Designing a minibinder for a DUF4031 domain-containing protein

A phenylalanine on a helix marks this site on the target, a DUF4031 domain-containing protein from Gammaproteobacteria. A valine and several charged residues share its helix, and nearby strands and loops complete the surface.

Target sequence: MAVYIDSEGIRWRNRLWCHLVADSLSELHDFARRLGLKRQWFQDHGAYPHYDVTMTVREKALRLGAVDADRFTIVDRSRVLRRELLAQRAVWAERNLQEEVVP

Starting minibinder, 80 residues: SEDEIIDKLEKAQQEGDAKEFERLFDEFEALVEKNPKSKRAFRALYNFPGLPGIDKFKKNPKMFERAEKVFEKLFEANRQ

The predicted pose of the binder on its target:
């Protein structure tokens, strides 16, 4: 069970940013909360869910046990997270359809 | 060249020039078709999905889908 962070960054607003992912959504969100990230900063719009973090936050993530990872690991993990997101949506949709039928 | 197209894409993104970005993205797609193992193109698009350029594509689902499709090609080709 791990949280992964890269060192790849893009300059934005005078800061460098990198990507944070994990083996599961619960691990990712729990770790992000420990870092002080807001849940609404989670990028879940596409195929590669993740948090964006600054290099300062990256240093804290490493101290808290995040694993330094390359782009390929980050993408592979984000694909797993996407599958989990889609599965959660499917379960939610099933429950809402069933509620109209059963008292 | 590859470097020129990517540099111009980054400039258009930073300046918020959506029309120029979309125009250059056509050239970028063609570049990736010819060289899907480009490490420069892979890194460039890897840094777009989590940052301001891709955020603007949230209101343009066609561009968002195009970017993800190109990224899939680059990722699979650069995987090993």
């Amino acid at each position: 069970m791990a949280v992964y962070i890269d060192s790849e960054g893009i300059r934005w607003r005078n800061r460098l940013w990198c990507h944070l992912v994990a083996d599961s959504l619960s691990e990712l969100h729990d770790f992000a909360r420990r870092l002080g990230l807001k849940r609404q900063w989670f990028q879940d719009h596409g195929a590669y869910p993740h948090y964006d973090v600054t290099m300062t936050v990256r240093e804290k993530a490493l101290r808290l046990g995040a694993v330094d990872a390359d782009r390929f690991t980050i993408v592979d993990r984000s694909r797993v997270l996407r599958r989990e997101l889609l599965a959660q949506r499917a379960v939610w949709a099933e429950r809402n359809l069933q509620e109209e039928v059963v008292p | 060249s590859e470097d020129e197209i990517i540099d111009k894409l980054e400039k258009a993104q930073q300046e918020g020039d959506a029309k120029e970005f979309e125009r250059l993205f056509d050239e970028f797609e063609a570049l990736v078709e010819k060289n899907p193992k480009s490490k420069r193109a892979f890194r460039a698009l890897y840094n777009f999905p989590g940052l301001p350029g891709i955020d603007k594509f949230k209101k343009n689902p066609k561009m968002f889908e195009r970017a993800e499709k190109v990224f899939e090609k680059l990722f699979e080709a650069n995987r090993q």

All structures and binding effects described here are computed, and none is measured in a laboratory. Each mutant is built on and compared with the template, the best design so far. Replacements are always in the binder.

Is the p.Phe75Glu mutant worse at binding than the template? Prediction: Yes, far worse. Binder Phe75, in helix 5, rests against target Phe72, Val75 and Arg79. With glutamate, no reliable complex emerges, probably because a charge suits this largely oily patch poorly.

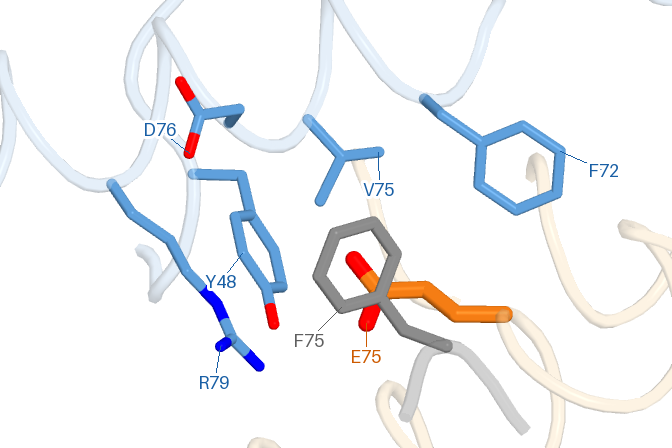
The p.Phe75Glu replacement, old side chain gray and new orange, with target Phe72, Val75 and Arg79 in blue. Throughout, dashed lines are the polar contacts of just the one model drawn; the discussion ignores those that don't recur across predictions.

What happens when the binder carries p.Lys58Leu? Prediction: Binding probably deteriorates sharply. Binder Lys58, in helix 4, lies against target His45, and the mutant cannot be placed with certainty. This loop may prefer a long, polar neighbor to a branched hydrocarbon.

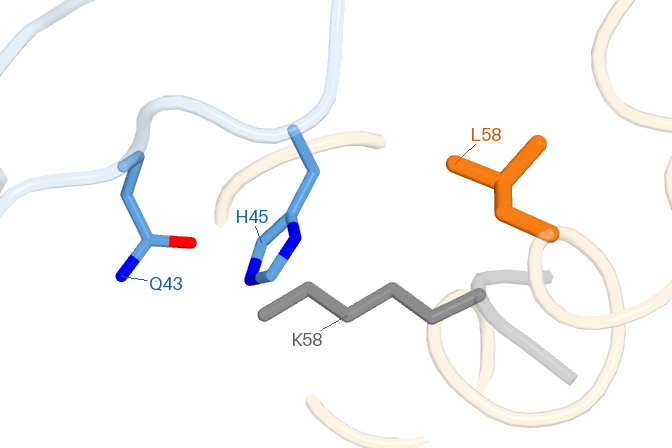
The p.Lys58Leu replacement, overlaid on the template's pose, with target Gln43 and His45.

Is binding enhanced by p.Phe71Leu with p.Phe75Glu? Prediction: No, greatly diminished. Binder Phe71, also in helix 5, meets target Tyr48 and Val75. Removing both rings leaves no dependable arrangement, but p.Phe75Glu does that alone, so leucine's effect is unknown.

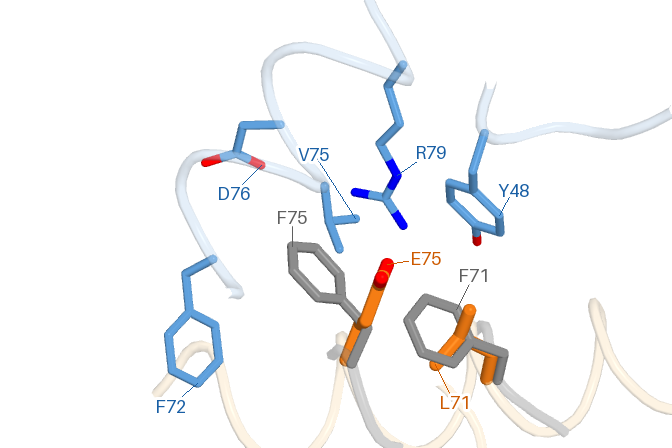
The p.Phe71Leu and p.Phe75Glu replacements, overlaid on the template's pose, with target Tyr48, Phe72 and Val75.

Assume p.Leu51Tyr and p.Phe75Asn are introduced. Does binding drop? Prediction: Yes, steeply. Binder Leu51, in a loop, touches target Ile10 in the template, while the mutant's placement is uncertain. Putting a small amide against the oily helix patch is a plausible cause, though the bulkier tyrosine may contribute.

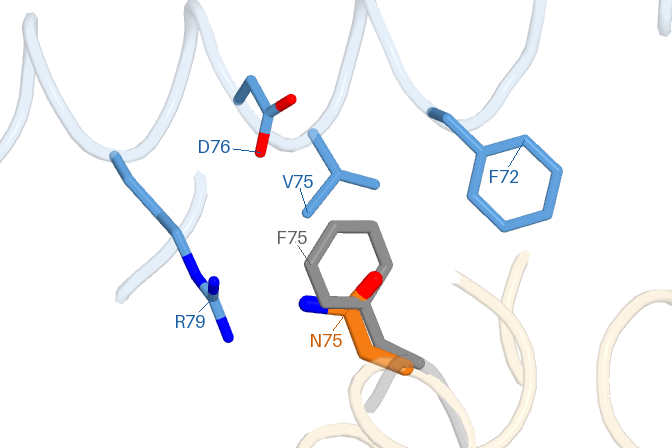
The p.Phe75Asn replacement, overlaid on the template's pose, with target Phe72, Val75 and Arg79.

Do p.Asn47His and p.Pro49Phe cost us anything in binding? Prediction: No, the mutant gains binding. In helix 3, binder His47 keeps asparagine's contact with target Ile10 and adds a hydrogen bond to target Glu8. Binder Phe49 grazes target His50, where proline had no lasting partner. Binder Leu51 and Pro52 also reach target Trp12 and Asp52, respectively. Either replacement could be responsible, and both enter the template.

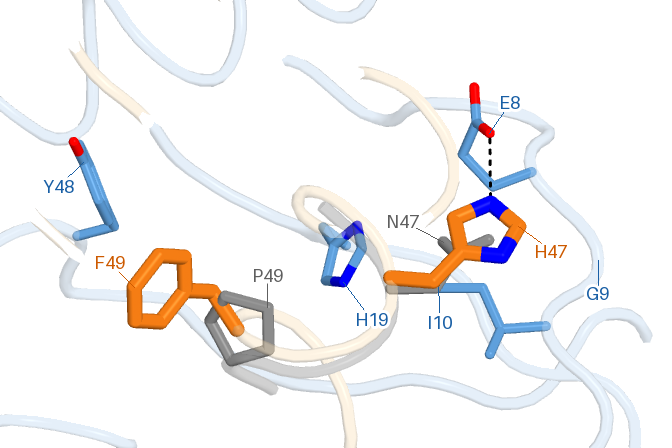
The p.Asn47His and p.Pro49Phe replacements with target Glu8, Ile10, His19 and Tyr48.

Is the p.Glu76Leu mutant worse at binding than the new template? Prediction: No, they are comparable. Binder Glu76, in helix 5, forms a salt bridge with target Arg79, which leucine only brushes. The bridge from binder Arg79 to target Asp76 also disappears, while binder Phe75 gains contact with that aspartate. Neither bridge seems essential here. The template keeps Glu76.

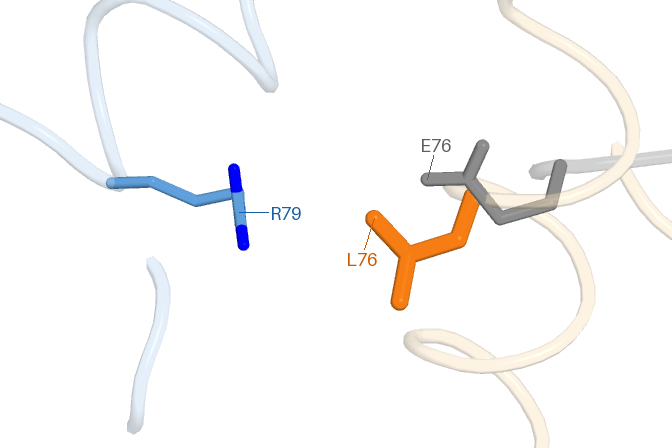
The p.Glu76Leu replacement with target Arg79.

What happens when the binder carries p.Asn78Ile and p.Arg79Asn? Prediction: Binding probably deteriorates severely. Both original residues, at the end of helix 5, lean on target Phe72, and binder Arg79 pairs with target Asp76. The mutant yields no trustworthy complex, so the two effects cannot be separated.

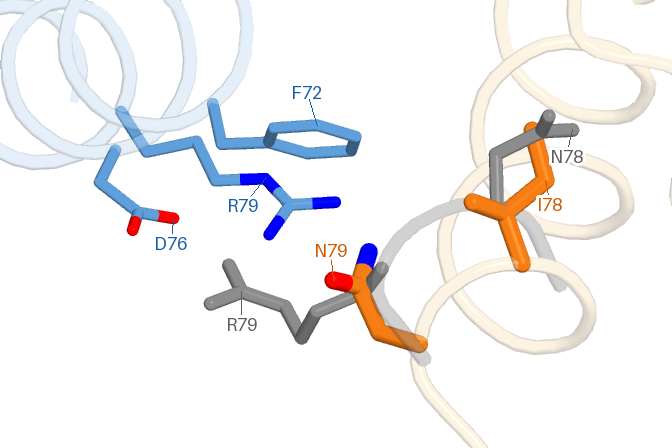
The p.Asn78Ile and p.Arg79Asn replacements, overlaid on the template's pose, with target Phe72 and Asp76.

Is binding enhanced by p.Phe71Leu with p.Asn78Tyr? Prediction: No, much diminished. The binder loses a ring beside target Tyr48 and Val75, gains one beside target Phe72, and finds no convincing fit. A gap at the first position or crowding at the second could explain this.

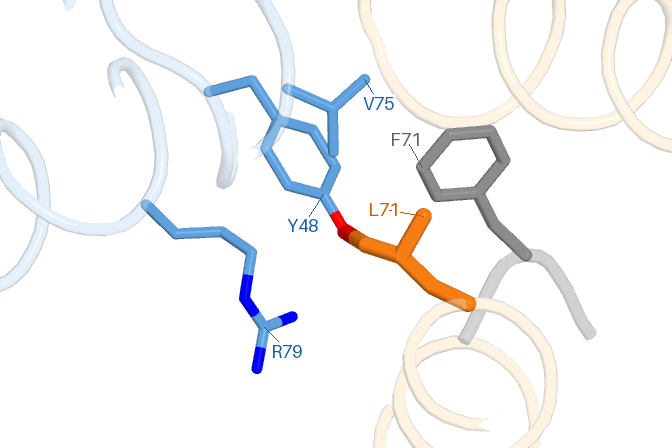
The p.Phe71Leu replacement with target Tyr48, Val75 and Arg79.

Assume p.Arg79Glu is introduced. Does binding drop? Prediction: Yes, by a wide margin. Binder Arg79 touches target Phe72 and bridges to target Asp76, although it sits near the target's own Arg79. Reversing its charge leaves the complex unresolved. Since the bridge vanishes harmlessly in p.Glu76Leu, repulsion from target Asp76 is a likelier cause than the missing bridge alone.

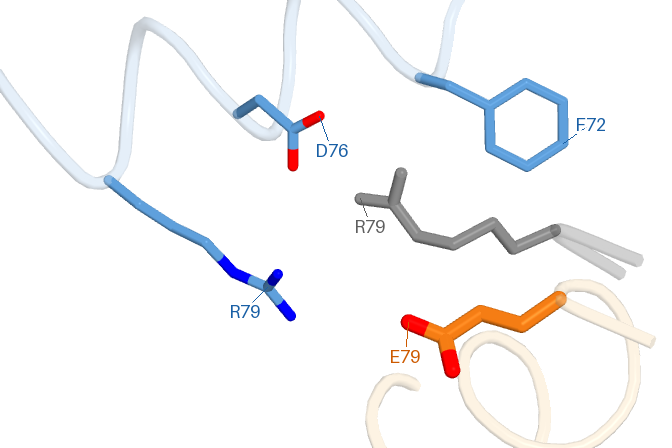
The p.Arg79Glu replacement, overlaid on the template's pose, with target Phe72, Asp76 and Arg79.

Do p.Phe42Asp and p.Phe64Gln cost us anything? Prediction: Yes, some binding is lost. In helix 3, binder Asp42 retains phenylalanine's contacts with target Arg71 and Phe72 and adds a salt bridge to that arginine. In helix 5, binder Gln64 loses touch with target Gly46. Contacts also shift along helix 3. The new bridge apparently cannot make up for removing both rings.

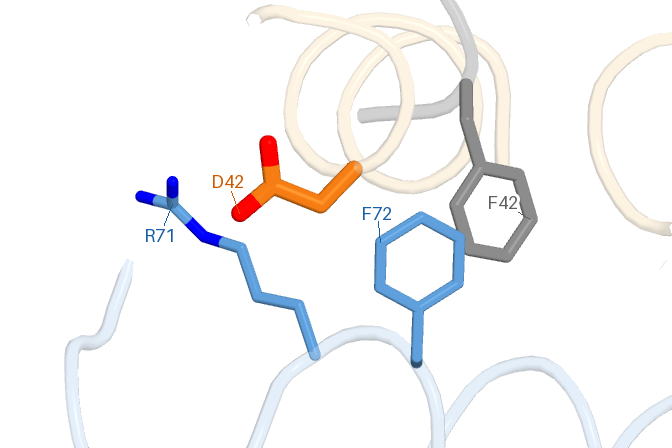
The p.Phe42Asp replacement, with the old binder overlaid on the new pose, beside target Arg71 and Phe72.

Is the mutant with p.Pro52Leu and p.Arg79Asn worse at binding than the template? Prediction: Yes, worse. Binder Pro52 nestles against target Trp12, Trp17 and Asp52, whereas leucine reaches only Trp12. Binder Asn79 still touches target Phe72 but cannot form the salt bridge to Asp76. Either loss may matter.

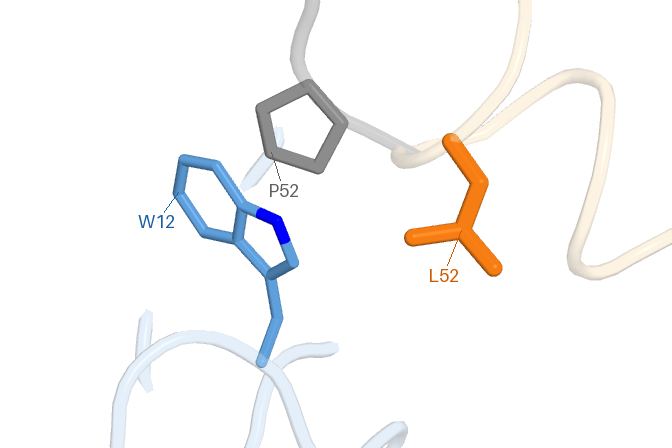
The p.Pro52Leu replacement, with the old binder overlaid on the new pose, beside target Trp12.

What happens when the binder carries p.Tyr46Phe? Prediction: Binding probably deteriorates greatly. Binder Tyr46, in helix 3, hydrogen-bonds to target Asp6 and His19 while lying against Glu8, Arg71 and Val75. Phenylalanine lacks only the hydroxyl, yet gives no reliable placement, suggesting that this group anchors the ring in a partly polar pocket.

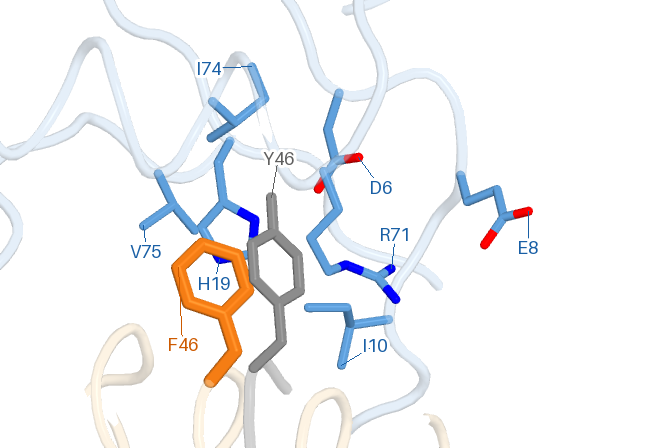
The p.Tyr46Phe replacement with target Asp6, Glu8, His19, Arg71 and Val75.

Is binding enhanced by p.Phe75Met? Prediction: No, strongly diminished. Methionine preserves the contacts with target Phe72, Val75 and Arg79 and adds Asp76. Elsewhere, binder Pro52 parts from target Trp17, and binder Glu76 loses its bridge to target Arg79. These shifts hardly explain so large a drop, but every replacement tried at position 75 is consistent with a need for a flat aromatic ring.

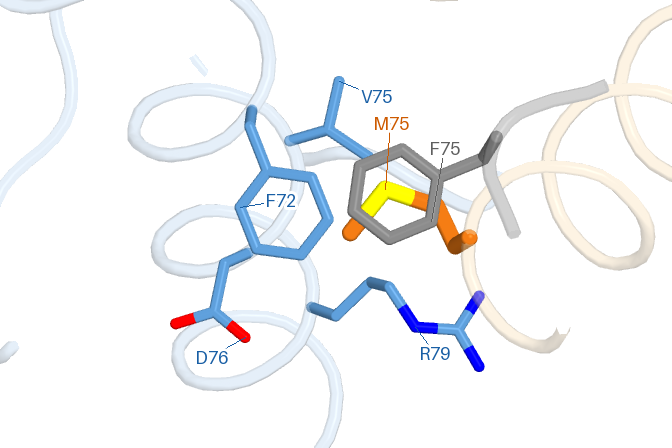
The p.Phe75Met replacement with target Phe72, Val75, Asp76 and Arg79.

Assume p.Phe71Ile is introduced. Does binding drop? Prediction: Yes, it drops. Isoleucine still meets target Tyr48 but misses Val75, and the binder's Leu51–Pro52 loop sheds contacts with target Trp12, Trp17 and Asp52. The longer reach of phenylalanine may help seat the whole binder.

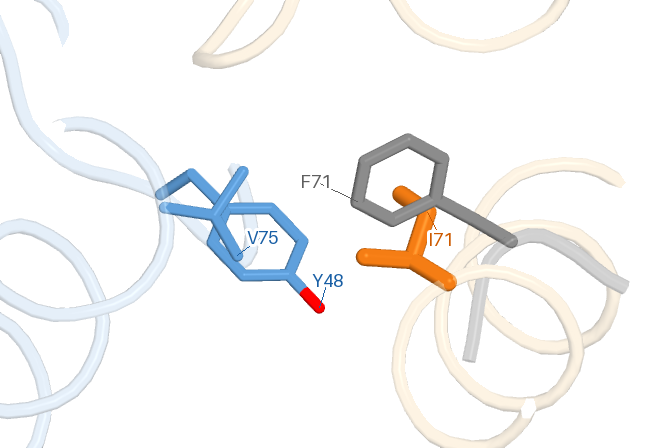
The p.Phe71Ile replacement with target Tyr48 and Val75.

Do p.Phe42Tyr and p.Glu72Ile cost us anything? Prediction: Yes, much binding is lost. Binder Glu72, in helix 5, hydrogen-bonds to target Tyr48 and pairs with target Arg79, and isoleucine's side chain can do neither. Binder Tyr42 brings a hydroxyl to the position beside target Arg71 and Phe72. With no credible complex to inspect, either could be at fault.

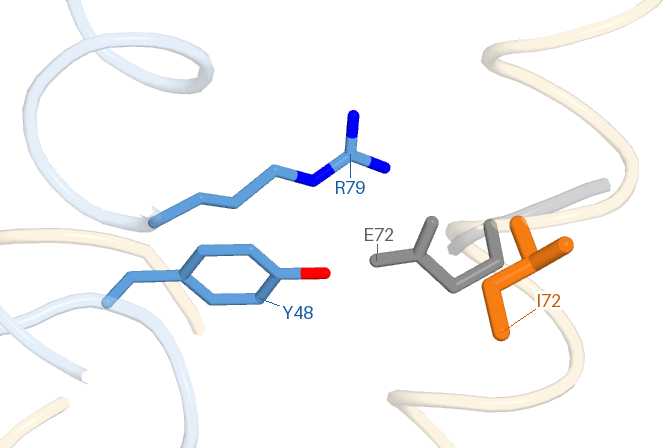
The p.Glu72Ile replacement, overlaid on the template's pose, with target Tyr48 and Arg79.

Is the p.Gln13Met mutant worse at binding than the template? Prediction: No, it is far better. Neither residue at this helix 1 position stays in contact with the target. Elsewhere, binder Tyr46 leaves target His19 and gains packing and a backbone hydrogen bond with target Tyr48. Binder Phe49 reaches target Gly46, and binder Lys58 leaves target His45. The effect seems indirect, and the contacts do not reveal how methionine causes it. Met13 joins the template.

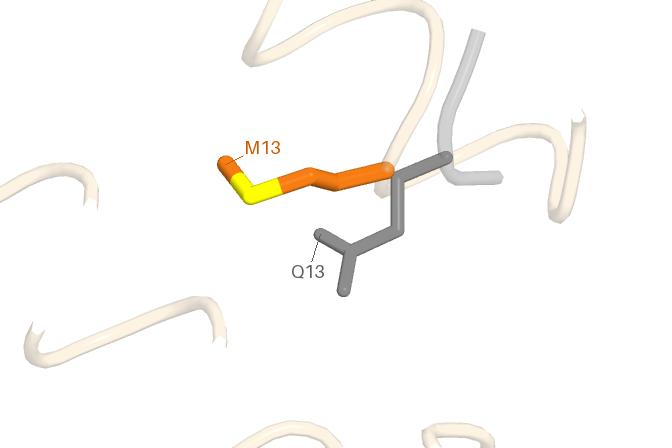
The p.Gln13Met replacement, with no target residue near enough to draw.

What happens when the binder carries p.Ala30Glu? Prediction: Binding probably deteriorates. Neither side chain at this helix 2 position engages the target. Binder Tyr46 and Phe49 lose their new contacts with target Tyr48 and Gly46, while binder Glu68 and Glu72 gain hydrogen bonds to the target's Ala47 backbone and Tyr48, respectively. The added charge may indirectly alter how the binder sits.

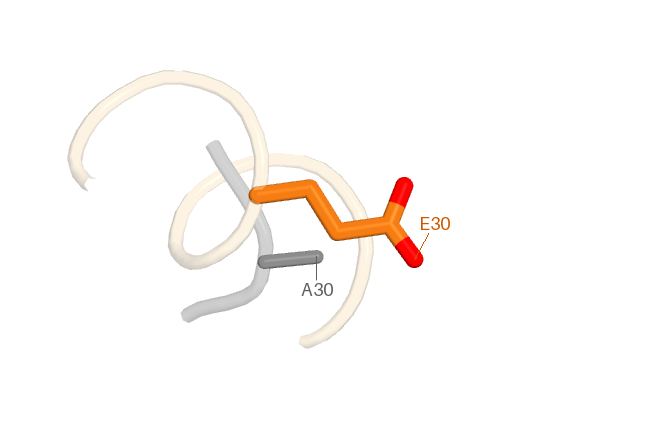
The p.Ala30Glu replacement, with no target residue near enough to draw.

Is binding enhanced by p.His47Asn? Prediction: No, essentially unaltered. The restored asparagine touches target Glu8 and Ile10 without histidine's hydrogen bond, and binder Glu68 loses its bond to the backbone of target Gly46. This hints that Phe49 drives the earlier joint gain, although Met13 is now present too. The template keeps His47.

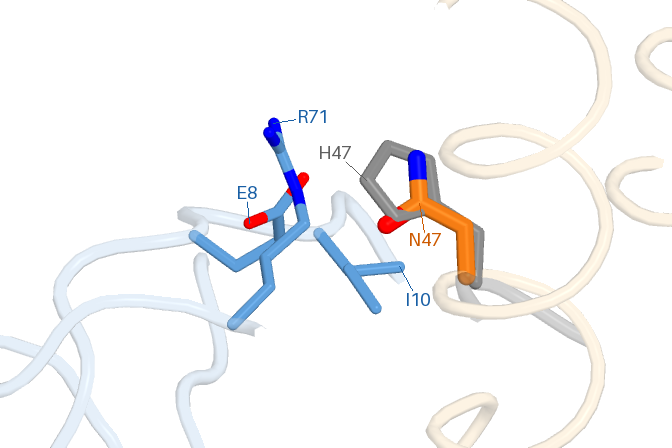
The p.His47Asn replacement with target Glu8, Ile10 and Arg71.

The best design overall carries p.Gln13Met, p.Asn47His and p.Pro49Phe. It is predicted to bind far better than the starting design, through a confidently modelled interface.

Final sequence: SEDEIIDKLEKAMQEGDAKEFERLFDEFEALVEKNPKSKRAFRALYHFFGLPGIDKFKKNPKMFERAEKVFEKLFEANRQ

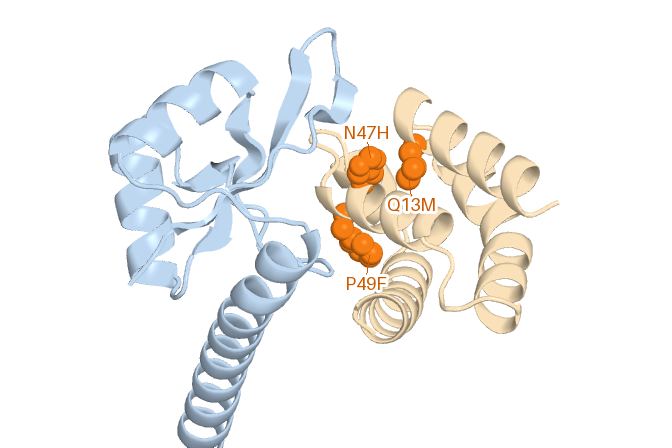
The whole final complex, target pale blue and binder pale orange, with side chains that differ from the start as orange spheres.

The predictions favor an aromatic core: binder Phe75 against target Phe72 and Val75, binder Phe71 beside that valine, and binder Tyr46 offering its hydroxyl to target Asp6. Around it, they favor lysine at binder position 58, arginine at 79 and methionine at 13, away from the interface. Support for binder Phe49 and Phe64 along the target's Gly46 loop, Pro52 by its tryptophans, and Phe42, Glu72 and Asn78 along its helix comes only from paired replacements.

Binder position 47 tolerates asparagine or histidine, and position 76 glutamate or leucine. The predictions argue against trading the core rings for aliphatic or polar side chains, removing the Tyr46 hydroxyl, putting leucine at 58, or placing a negative charge at 30 or 79.